Interviewer: The most distinctive feature of this site is a phenylalanine on an exposed strand of the target, a dodecin domain-containing protein from Actinomycetota. Target sequence: MAVEKSIDLTATGSSIEEAVAEAVHRASLTLEGLTSFEIERIEGTIENGEAVYLVLVRISFVIKEQIHE
The binder is a nanobody, which meets its target mainly through three loops, CDR1 to CDR3. Starting sequence: EVQLQASGGGLVQAGGSLRLSCAASGRTSSIQQTAWFRQAPGKEREFVTAILFSIDFTSYTDSVKGRFTISRDNAKNTVYLEMNSLKPEDTAVYYCATKYPKRIKFTILEEDYQYWGQGTQVTVSS

Predicted structure:
């Protein structure tokens, strides 16, 4: 039986894709069964004339109950 | 409504390459994500790769990483799957699928996709 759970992570990057990829990568270091993510919020700051993006990402994963003898 | 046409399959030797196309028609401006799934004989359909258009996020199942590349051509409303270093294990019917997002969301779950193309057969001989 699979149970779906989610966590929220924030990450930054020089692009929205990079920030999201960082969040997903960090989640994958401790969780298995990642299935989806949803971007909850995108923010930016301007540092030395360049944009730095911050994303809040809800990452979903499934926990499978293993059936072994 | 969206219609998808998957094409580009065929017979190829192990180590060879193929490029699949998923051409979309209809209400294509609302598509945010296109994925490729595949189904080998006697197995369940599985996620292969997807691209989330809004931020160009891509993800690949482990068995194809480094060998397959998903891309898109907005002008042609077409998503491509470049398959290199093909193995007999890649033999399957390949399907493309799309979803309309309510939010910026990436998913690998087939039940989250609303529109599916007809499959295209890929056969990799040893």
């Amino acid at each position: 039986m699979a149970v779906e759970k989610s966590i929220d992570l924030t990450a930054t990057g020089s692009s929205i894709e990079e920030a999201v990829a960082e969040a997903v990568h960090r989640a994958s270091l401790t969780l298995e069964g990642l299935t989806s993510f949803e971007i909850e919020r995108i923010e930016g700051t301007i540092e030395n004339g360049e944009a730095v993006y911050l994303v809040l990402v809800r990452i979903s994963f499934v926990i499978k109950e293993q059936i072994h003898e | 409504e969206v219609q998808l046409q998957a094409s580009g399959g065929g017979l190829v030797q192990a180590g060879g390459s193929l490029r699949l196309s998923c051409a979309a028609s209809g209400r294509t401006s609302s598509i945010q994500q296109t994925a490729w799934f595949r189904q080998a004989p006697g197995k369940e359909r599985e996620f292969v790769t997807a691209i989330l258009f809004s931020i160009d996020f891509t993800s690949y199942t482990d068995s194809v990483k480094g060998r397959f590349t998903i891309s898109r051509d907005n002008a042609k409303n077409t998503v491509y799957l470049e398959m290199n270093s093909l193995k007999p294990e890649d033999t399957a019917v390949y399907y493309c699928a799309t979803k309309y997002p309510k939010r910026i969301k990436f998913t690998i779950l087939e039940e989250d996709y609303q529109y599916w193309g007809q499959g295209t057969q890929v056969t990799v001989s040893s």
How does it sit on that phenylalanine?

Designer: The residue is F37, and three binder side chains pack against it: L52 and F57 from CDR2, and F106 from CDR3. Numbers simply count along each chain. F57 also reaches the target's helix at E17, V20 and A21, while the binder's I55 packs on I16 and V20. CDR3 runs beside the target strand, where the backbones of binder residues I104, F106 and I108 hydrogen-bond with those of I39, F37 and T35. The binder's R103 and K105 lie against the acidic E38, and its L109 packs on T35.

Interviewer: How solid is all this?

Designer: Both the structures and the outcomes are computed, with each candidate judged on its modelled interface; nothing here is measured. Whether any of these designs really binds is unknown.

Interviewer: Start in CDR1, then. If the starting design acquires Q33T, which way does binding move?

Designer: Upward, most likely: Q33T is predicted to be plainly better, and it becomes the incumbent. Q33 has no steady contact with the target, and neither does T33. The mutation swaps a long polar side chain for a short one, but the contacts don't explain the gain.

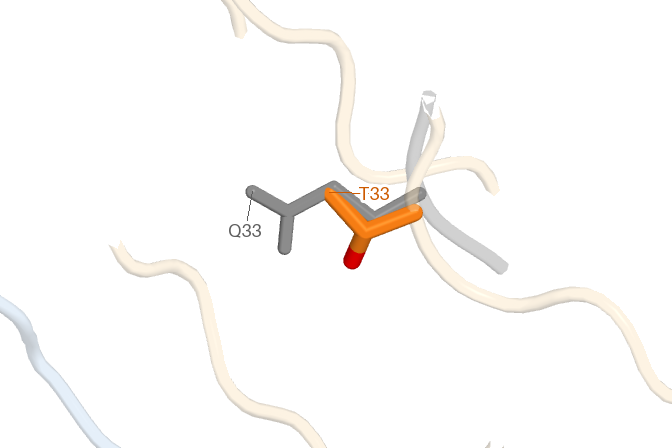
Q33T in CDR1, with the old side chain in gray, the new one in orange and target residues in blue wherever any is close enough to be drawn. These views use one predicted model apiece and draw its polar contacts as dashes; some don't hold up in repeat predictions, and the text doesn't count them.

Interviewer: The next candidate adds I104F, in CDR3 beside the target strand. How does it rank against the incumbent?

Designer: I104F ranks above it in the predictions, by a clear margin, so it joins Q33T in the incumbent. I104 packs on the target's I39; F104 keeps that contact and the backbone hydrogen bond, and also reaches I42. The binder's I55 now touches I39 too, and the salt bridge to E38 passes from R103 to K102. A likely reason is that the larger aromatic ring covers more of the greasy surface.

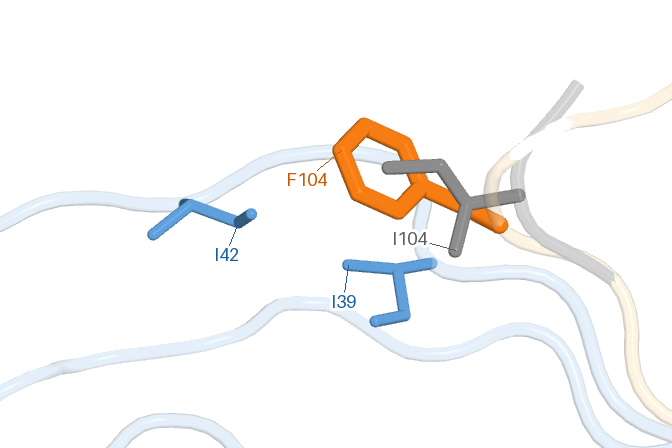
I104F beside target residues I39 and I42.

Interviewer: One position along is K105, which packs on the target's E38. What does K105F do to the interaction?

Designer: K105F is predicted to diminish it severely, so the incumbent stays. K105 brings a positive charge to the acidic E38. With F105, the model no longer settles on a dependable placement, so there are no new contacts to read. My inference is that an uncharged ring gives up the attraction to E38.

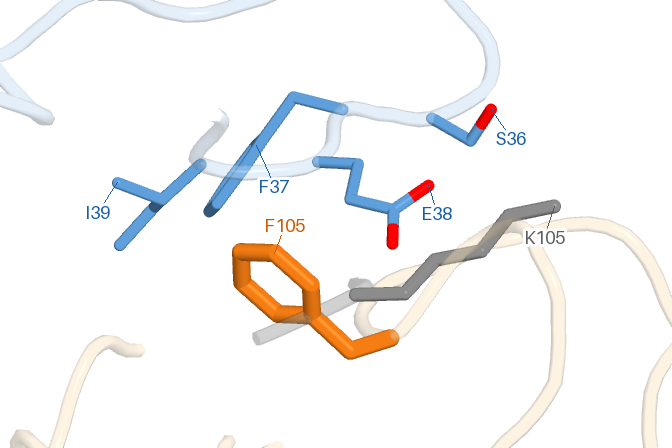
K105F laid onto the earlier design's pose, with target residues S36, F37, E38 and I39.

Interviewer: Now CDR2. If the incumbent takes on F53H, where does binding go?

Designer: Downward, most likely: F53H is predicted to be worse, and it is dropped. Neither F53 nor H53 has a steady contact with the target. What changes is nearby, where the binder's I55 loses its contact with I39. Perhaps the more polar histidine supports the loop less well, but that is only a guess.

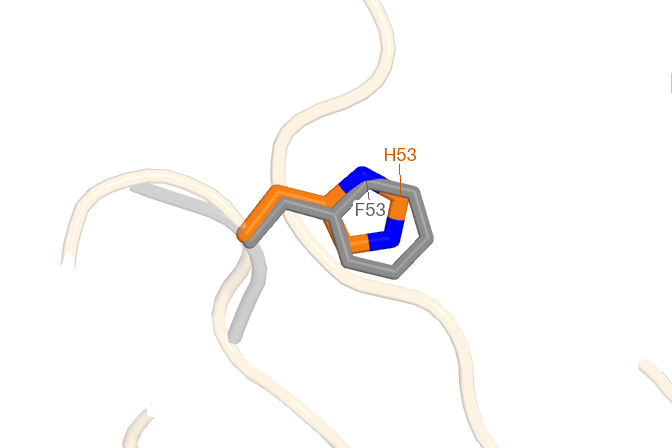
F53H in CDR2, with no target residue close enough to be drawn.

Interviewer: This candidate carries two mutations, F104I and T107S. The first restores the starting residue at 104; the second trims a CDR3 side chain. How does the pair rank?

Designer: F104I with T107S ranks far below the incumbent in the predictions, so neither is kept. I104 still packs on the target's I39 and keeps the backbone bond, but loses I42. The binder's I55 also lets go of I39. R103 regains its salt bridge to E38 as K102 loses its own. Position 107 only brushes T35 and S36, with either residue. The smaller side chain at 104 may matter, but the pair can't separate the two effects.

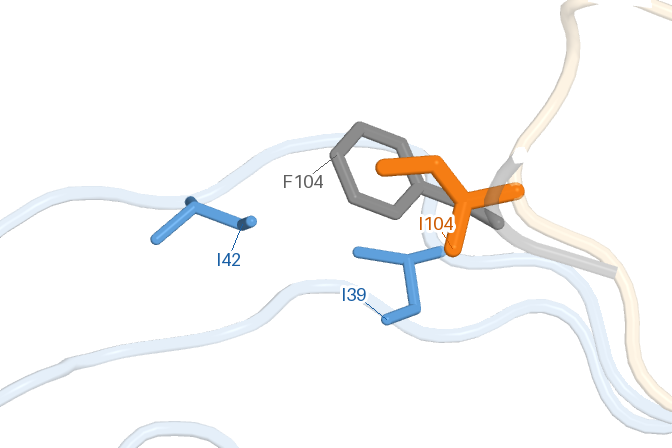
F104I, from the candidate that also carries T107S, beside target residues I39 and I42.

Interviewer: T107S comes up again, this time with Y100V, also in CDR3. How does that pair alter the interaction?

Designer: Y100V with T107S is predicted to diminish it, though not drastically, and the incumbent stands. Residue 100 has no steady target contact as tyrosine or as valine, and S107 grazes T35 and S36 much as T107 does. The recorded loss is the salt bridge between the binder's K102 and the target's E38. Two mutations came together, so neither can be blamed alone.

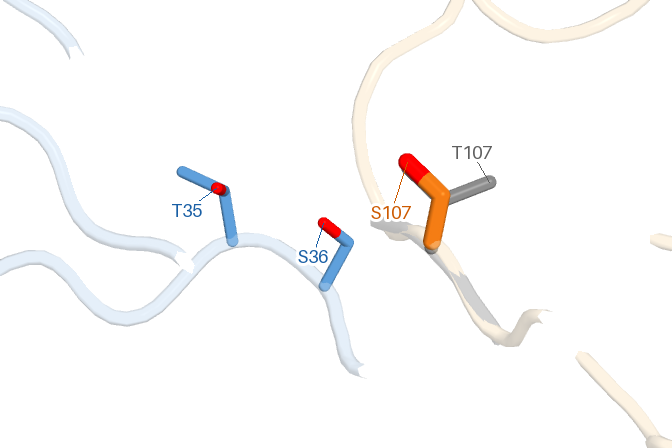
T107S, from the candidate that also carries Y100V, beside target residues T35 and S36.

Interviewer: Back to the residue that spans the helix and F37. With F57N, which direction does binding take?

Designer: Sharply downward, most likely: F57N is predicted to be far worse, and it is rejected. F57 packs on the target's E17, V20, A21 and F37 at once. With N57, the modelled complex has no reliable arrangement. The likely reason is that asparagine is small and polar, so it can't replace a broad aromatic ring in that groove.

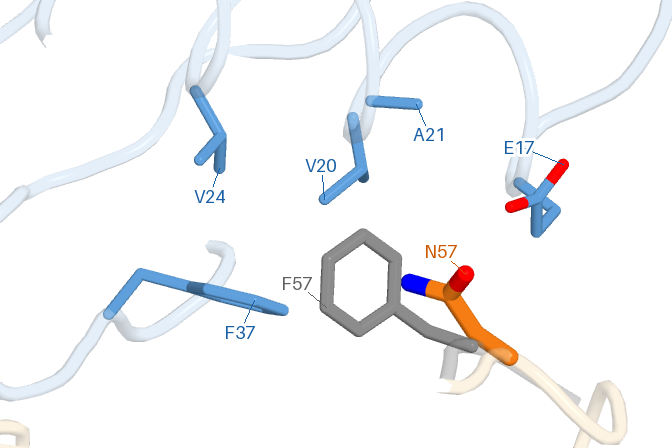
F57N laid onto the earlier design's pose, with target residues E17, V20, A21, V24 and F37.

Interviewer: Another pair, P101S and E110P, sits towards the two ends of CDR3. Where does this candidate rank?

Designer: P101S with E110P ranks above the incumbent in the predictions, a plain improvement. Both are carried forward, alongside Q33T and I104F. Neither position has a steady target contact before or after, so the contacts don't explain the gain. One mutation removes a proline and the other introduces one, which could affect the loop's shape, but the credit can't be divided between them.

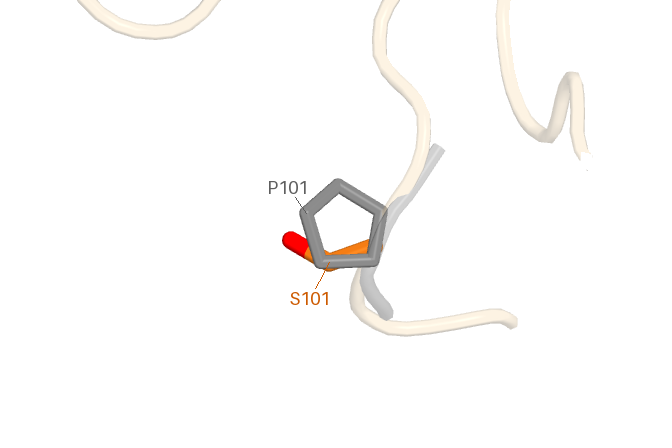
P101S, from the candidate that also carries E110P, with no target residue close enough to be drawn.

Interviewer: On this new incumbent, F104I is tried alone. What happens to the interaction?

Designer: F104I is predicted to diminish it, so F104 stays. I104 keeps the backbone bond to the target's I39 and packs on it, but no longer reaches I42. Elsewhere, the binder's I55 loses I39 and K105 loses E38, while R103 gains salt bridges to E38 and E40. Those extra charged contacts don't make up the difference. The simplest inference is that isoleucine is too small to cover what phenylalanine covers.

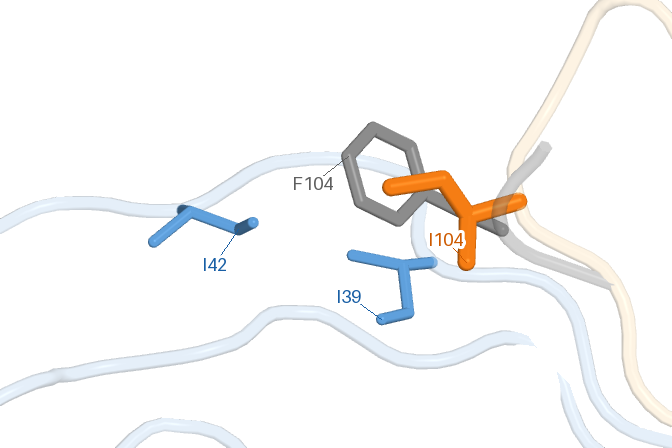
F104I as a single mutation, beside target residues I39 and I42.

Interviewer: And T107S alone? If the incumbent acquires it, where does binding move?

Designer: Downward, most likely: T107S on its own is predicted to be worse, and it isn't adopted. Both T107 and S107 make only light contact with the target's T35 and S36, so the listed contacts hardly register the change. Serine lacks threonine's methyl group, and that small loss of bulk may be the cause.

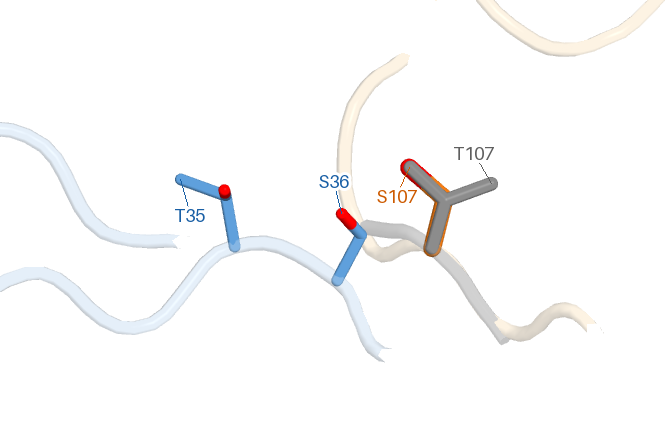
T107S as a single mutation, beside target residues T35 and S36.

Interviewer: Now F104I and T107S together again, but on the current incumbent. How do they rank?

Designer: F104I with T107S ranks below the incumbent in the predictions, and the incumbent is unchanged. I104 again gives up the target's I42, and the binder's I55 gives up I39. R103 gains packing and a salt bridge at E38, without rescuing the candidate. S107 still only skims T35 and S36. Each mutation is also predicted to hurt by itself on this same background, which fits the result.

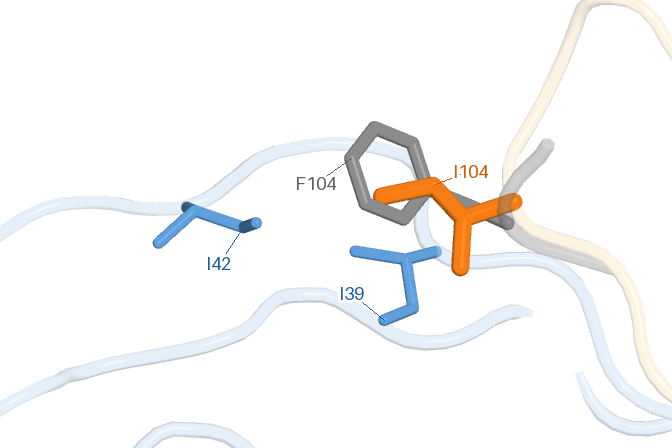
F104I, from the candidate pairing it with T107S on the newer incumbent, beside target residues I39 and I42.

Interviewer: What if position 107 grows instead? How does T107I alter the interaction?

Designer: T107I is predicted to diminish it severely, and it is turned down. T107 barely meets the target's T35 and S36, but with I107 the model finds no trustworthy placement for the residue. Isoleucine is bulkier and lacks threonine's hydroxyl. An inference that also fits the serine result is that this spot suits a side chain of about threonine's size.

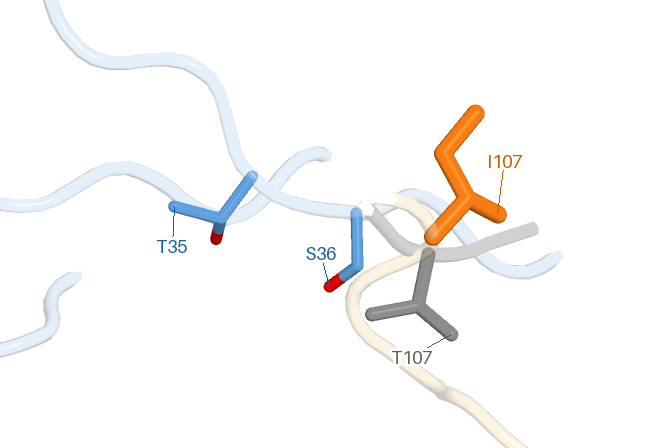
T107I laid onto the earlier design's pose, with target residues T35 and S36.

Interviewer: Back at 104, F104W offers a still larger aromatic. Which way does binding go?

Designer: Probably nowhere: F104W is predicted to be about level, so the incumbent keeps F104. W104 holds the same contacts, packing on the target's I39 and I42 and keeping the backbone bond to I39. Both side chains are large and aromatic, which probably explains why they perform alike.

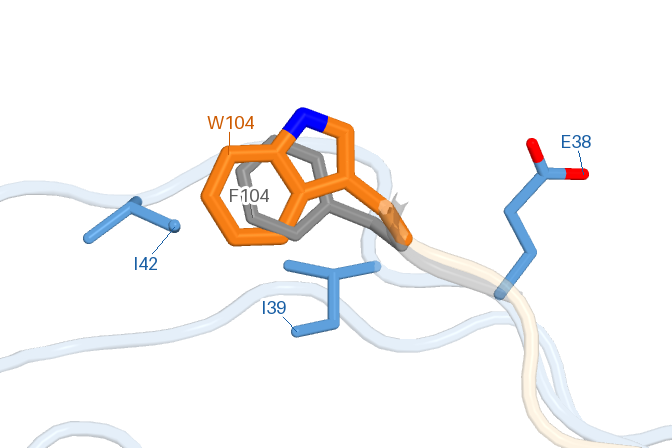
F104W beside target residues E38, I39 and I42.

Interviewer: A candidate combines I55S in CDR2 with T107V in CDR3. Where does it rank?

Designer: I55S with T107V ranks far below the incumbent in the predictions, and both are discarded. I55 packs on the target's I16, V20 and I39, linking helix and strand; T107 only touches T35 and S36 in passing. Neither S55 nor V107 is placed with any confidence. Serine is a small polar stand-in for a greasy side chain, so I55S is a plausible culprit, but T107V came with it and the two aren't separated.

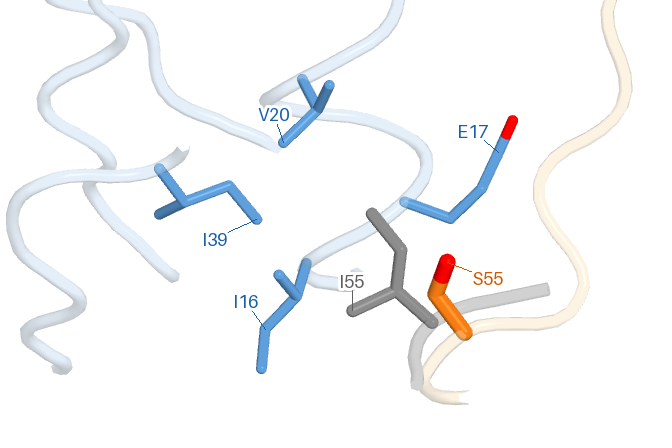
I55S, from the candidate that also carries T107V, laid onto the earlier design's pose with target residues I16, E17, V20 and I39.

Interviewer: What does a charged residue do at 104? Take F104K.

Designer: F104K is predicted to weaken the interaction greatly, and it goes no further. On paper the contacts survive: K104 still packs on the target's I39 and I42 and keeps the backbone bond, while the binder's R103 gains a salt bridge to E38. The contact list alone would not predict so large a drop. The likely reason is that a positive charge is poorly suited to two greasy isoleucines.

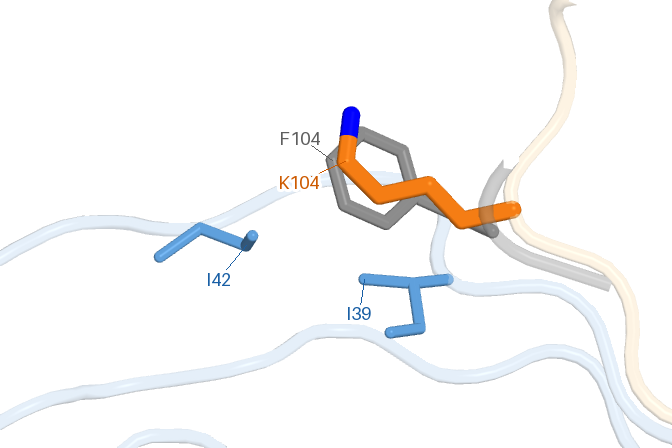
F104K beside target residues I39 and I42.

Interviewer: Towards the end of CDR3, L109 packs on the target's T35. If it becomes histidine, L109H, what is the direction?

Designer: Downward, most likely: L109H is predicted to be worse, so L109 remains. H109 still packs on T35 and even gains a hydrogen bond to the target's E4. That gain doesn't pay off in the prediction, perhaps because histidine is more polar than the leucine it replaces.

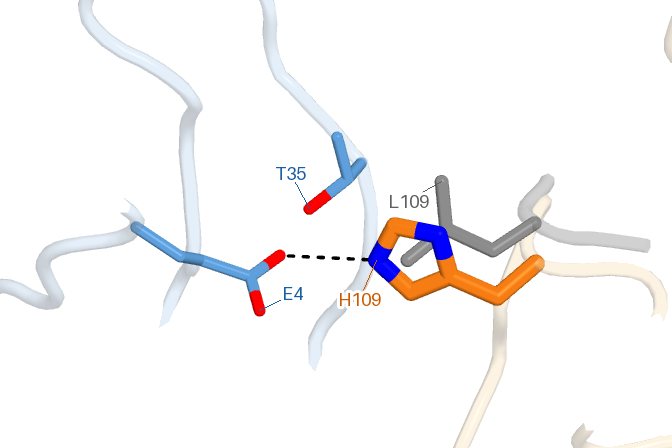
L109H beside target residues E4 and T35.

Interviewer: K105R keeps the positive charge opposite E38. How does it rank?

Designer: K105R comes out about level with the incumbent in the predictions, so K105 stays. R105 still packs on the target's E38 and adds a hydrogen bond to S36, with no visible benefit. The shared charge probably explains why the two are interchangeable here.

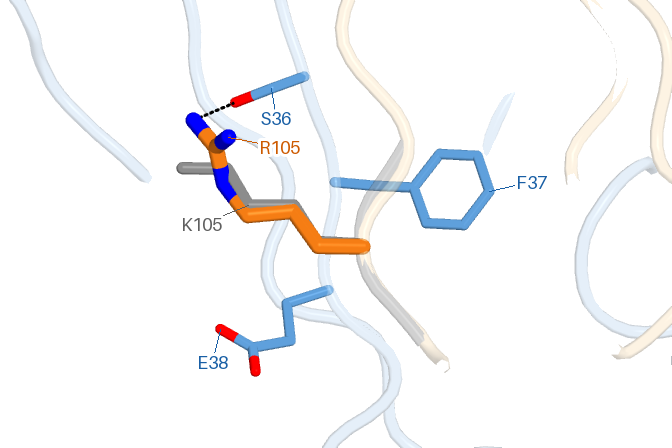
K105R beside target residues S36, F37 and E38.

Interviewer: Another pair: F104I with I108F, which puts a ring near the end of the strand pairing. What is the effect?

Designer: F104I with I108F is predicted to diminish the interaction, and neither is taken up. F108 keeps the backbone bond to the target's T35 and adds packing on L34. Meanwhile I104 loses I42, the binder's I55 loses I39, and R103 gains salt bridges to E38 and E40. F104I is predicted to hurt alone, so I108F can't be judged from this pair.

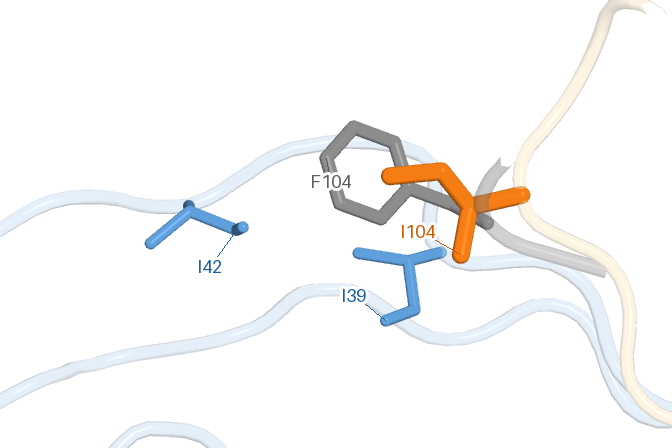
F104I, from the candidate that also carries I108F, beside target residues I39 and I42.

Interviewer: And F57L, which keeps position 57 greasy but removes the ring?

Designer: Sharply downward, most likely: F57L is predicted to be far worse, and F57 stays. Its packing on the target's E17, V20, A21 and F37 has no dependable replacement, because L57 has no settled position in the model. Leucine is greasy, so polarity can't be the whole story at this position. The loss of aromatic size fits both leucine and asparagine.

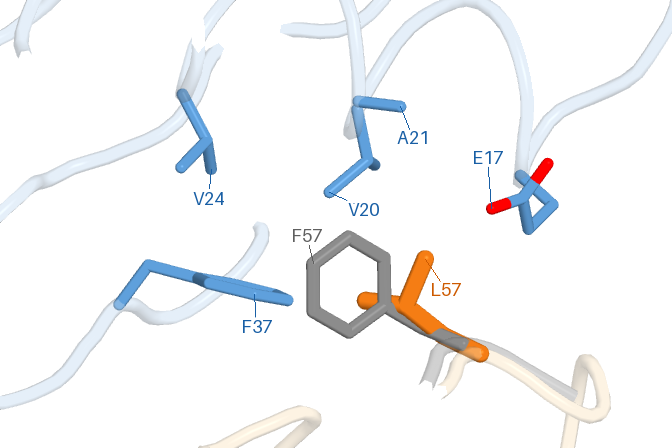
F57L laid onto the earlier design's pose, with target residues E17, V20, A21, V24 and F37.

Interviewer: So which design stands at the end?

Designer: The one carrying Q33T, I104F, P101S and E110P. It is predicted to be far better than the start, with a confidently modelled interface. Final sequence: EVQLQASGGGLVQAGGSLRLSCAASGRTSSIQTTAWFRQAPGKEREFVTAILFSIDFTSYTDSVKGRFTISRDNAKNTVYLEMNSLKPEDTAVYYCATKYSKRFKFTILPEDYQYWGQGTQVTVSS

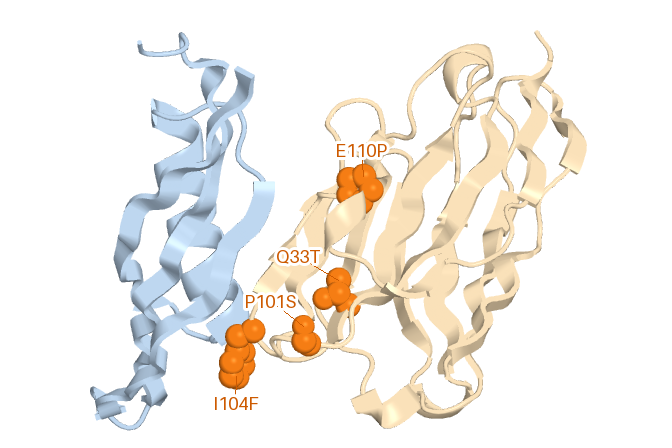
The whole final complex, with the target in pale blue, the binder in pale orange and the side chains that differ from the start as orange spheres.

Interviewer: What does this target want from a binder?

Designer: The predictions favor a greasy, aromatic grip on F37 and its surroundings, with CDR3 paired along the strand. Position 57 carries much of it and wants phenylalanine; leucine and asparagine both fail badly. Position 104 wants a large aromatic to cover I39 and I42: phenylalanine and tryptophan are level, isoleucine is weaker and lysine much worse. Position 55 probably wants a greasy side chain between helix and strand, though its only test came with a second mutation.

Interviewer: And around the charged and smaller contacts?

Designer: Position 105 favors a positive charge facing E38, from lysine or arginine, and not phenylalanine. Position 107 favors threonine: serine costs something and isoleucine a great deal. Leucine is preferred over histidine at 109. Avoid trading greasy cover for an extra polar contact, since new salt bridges from R103 never rescue a smaller or charged residue at 104. And don't ignore positions that touch nothing: Q33T, and P101S with E110P, are predicted to help for reasons the contacts don't show.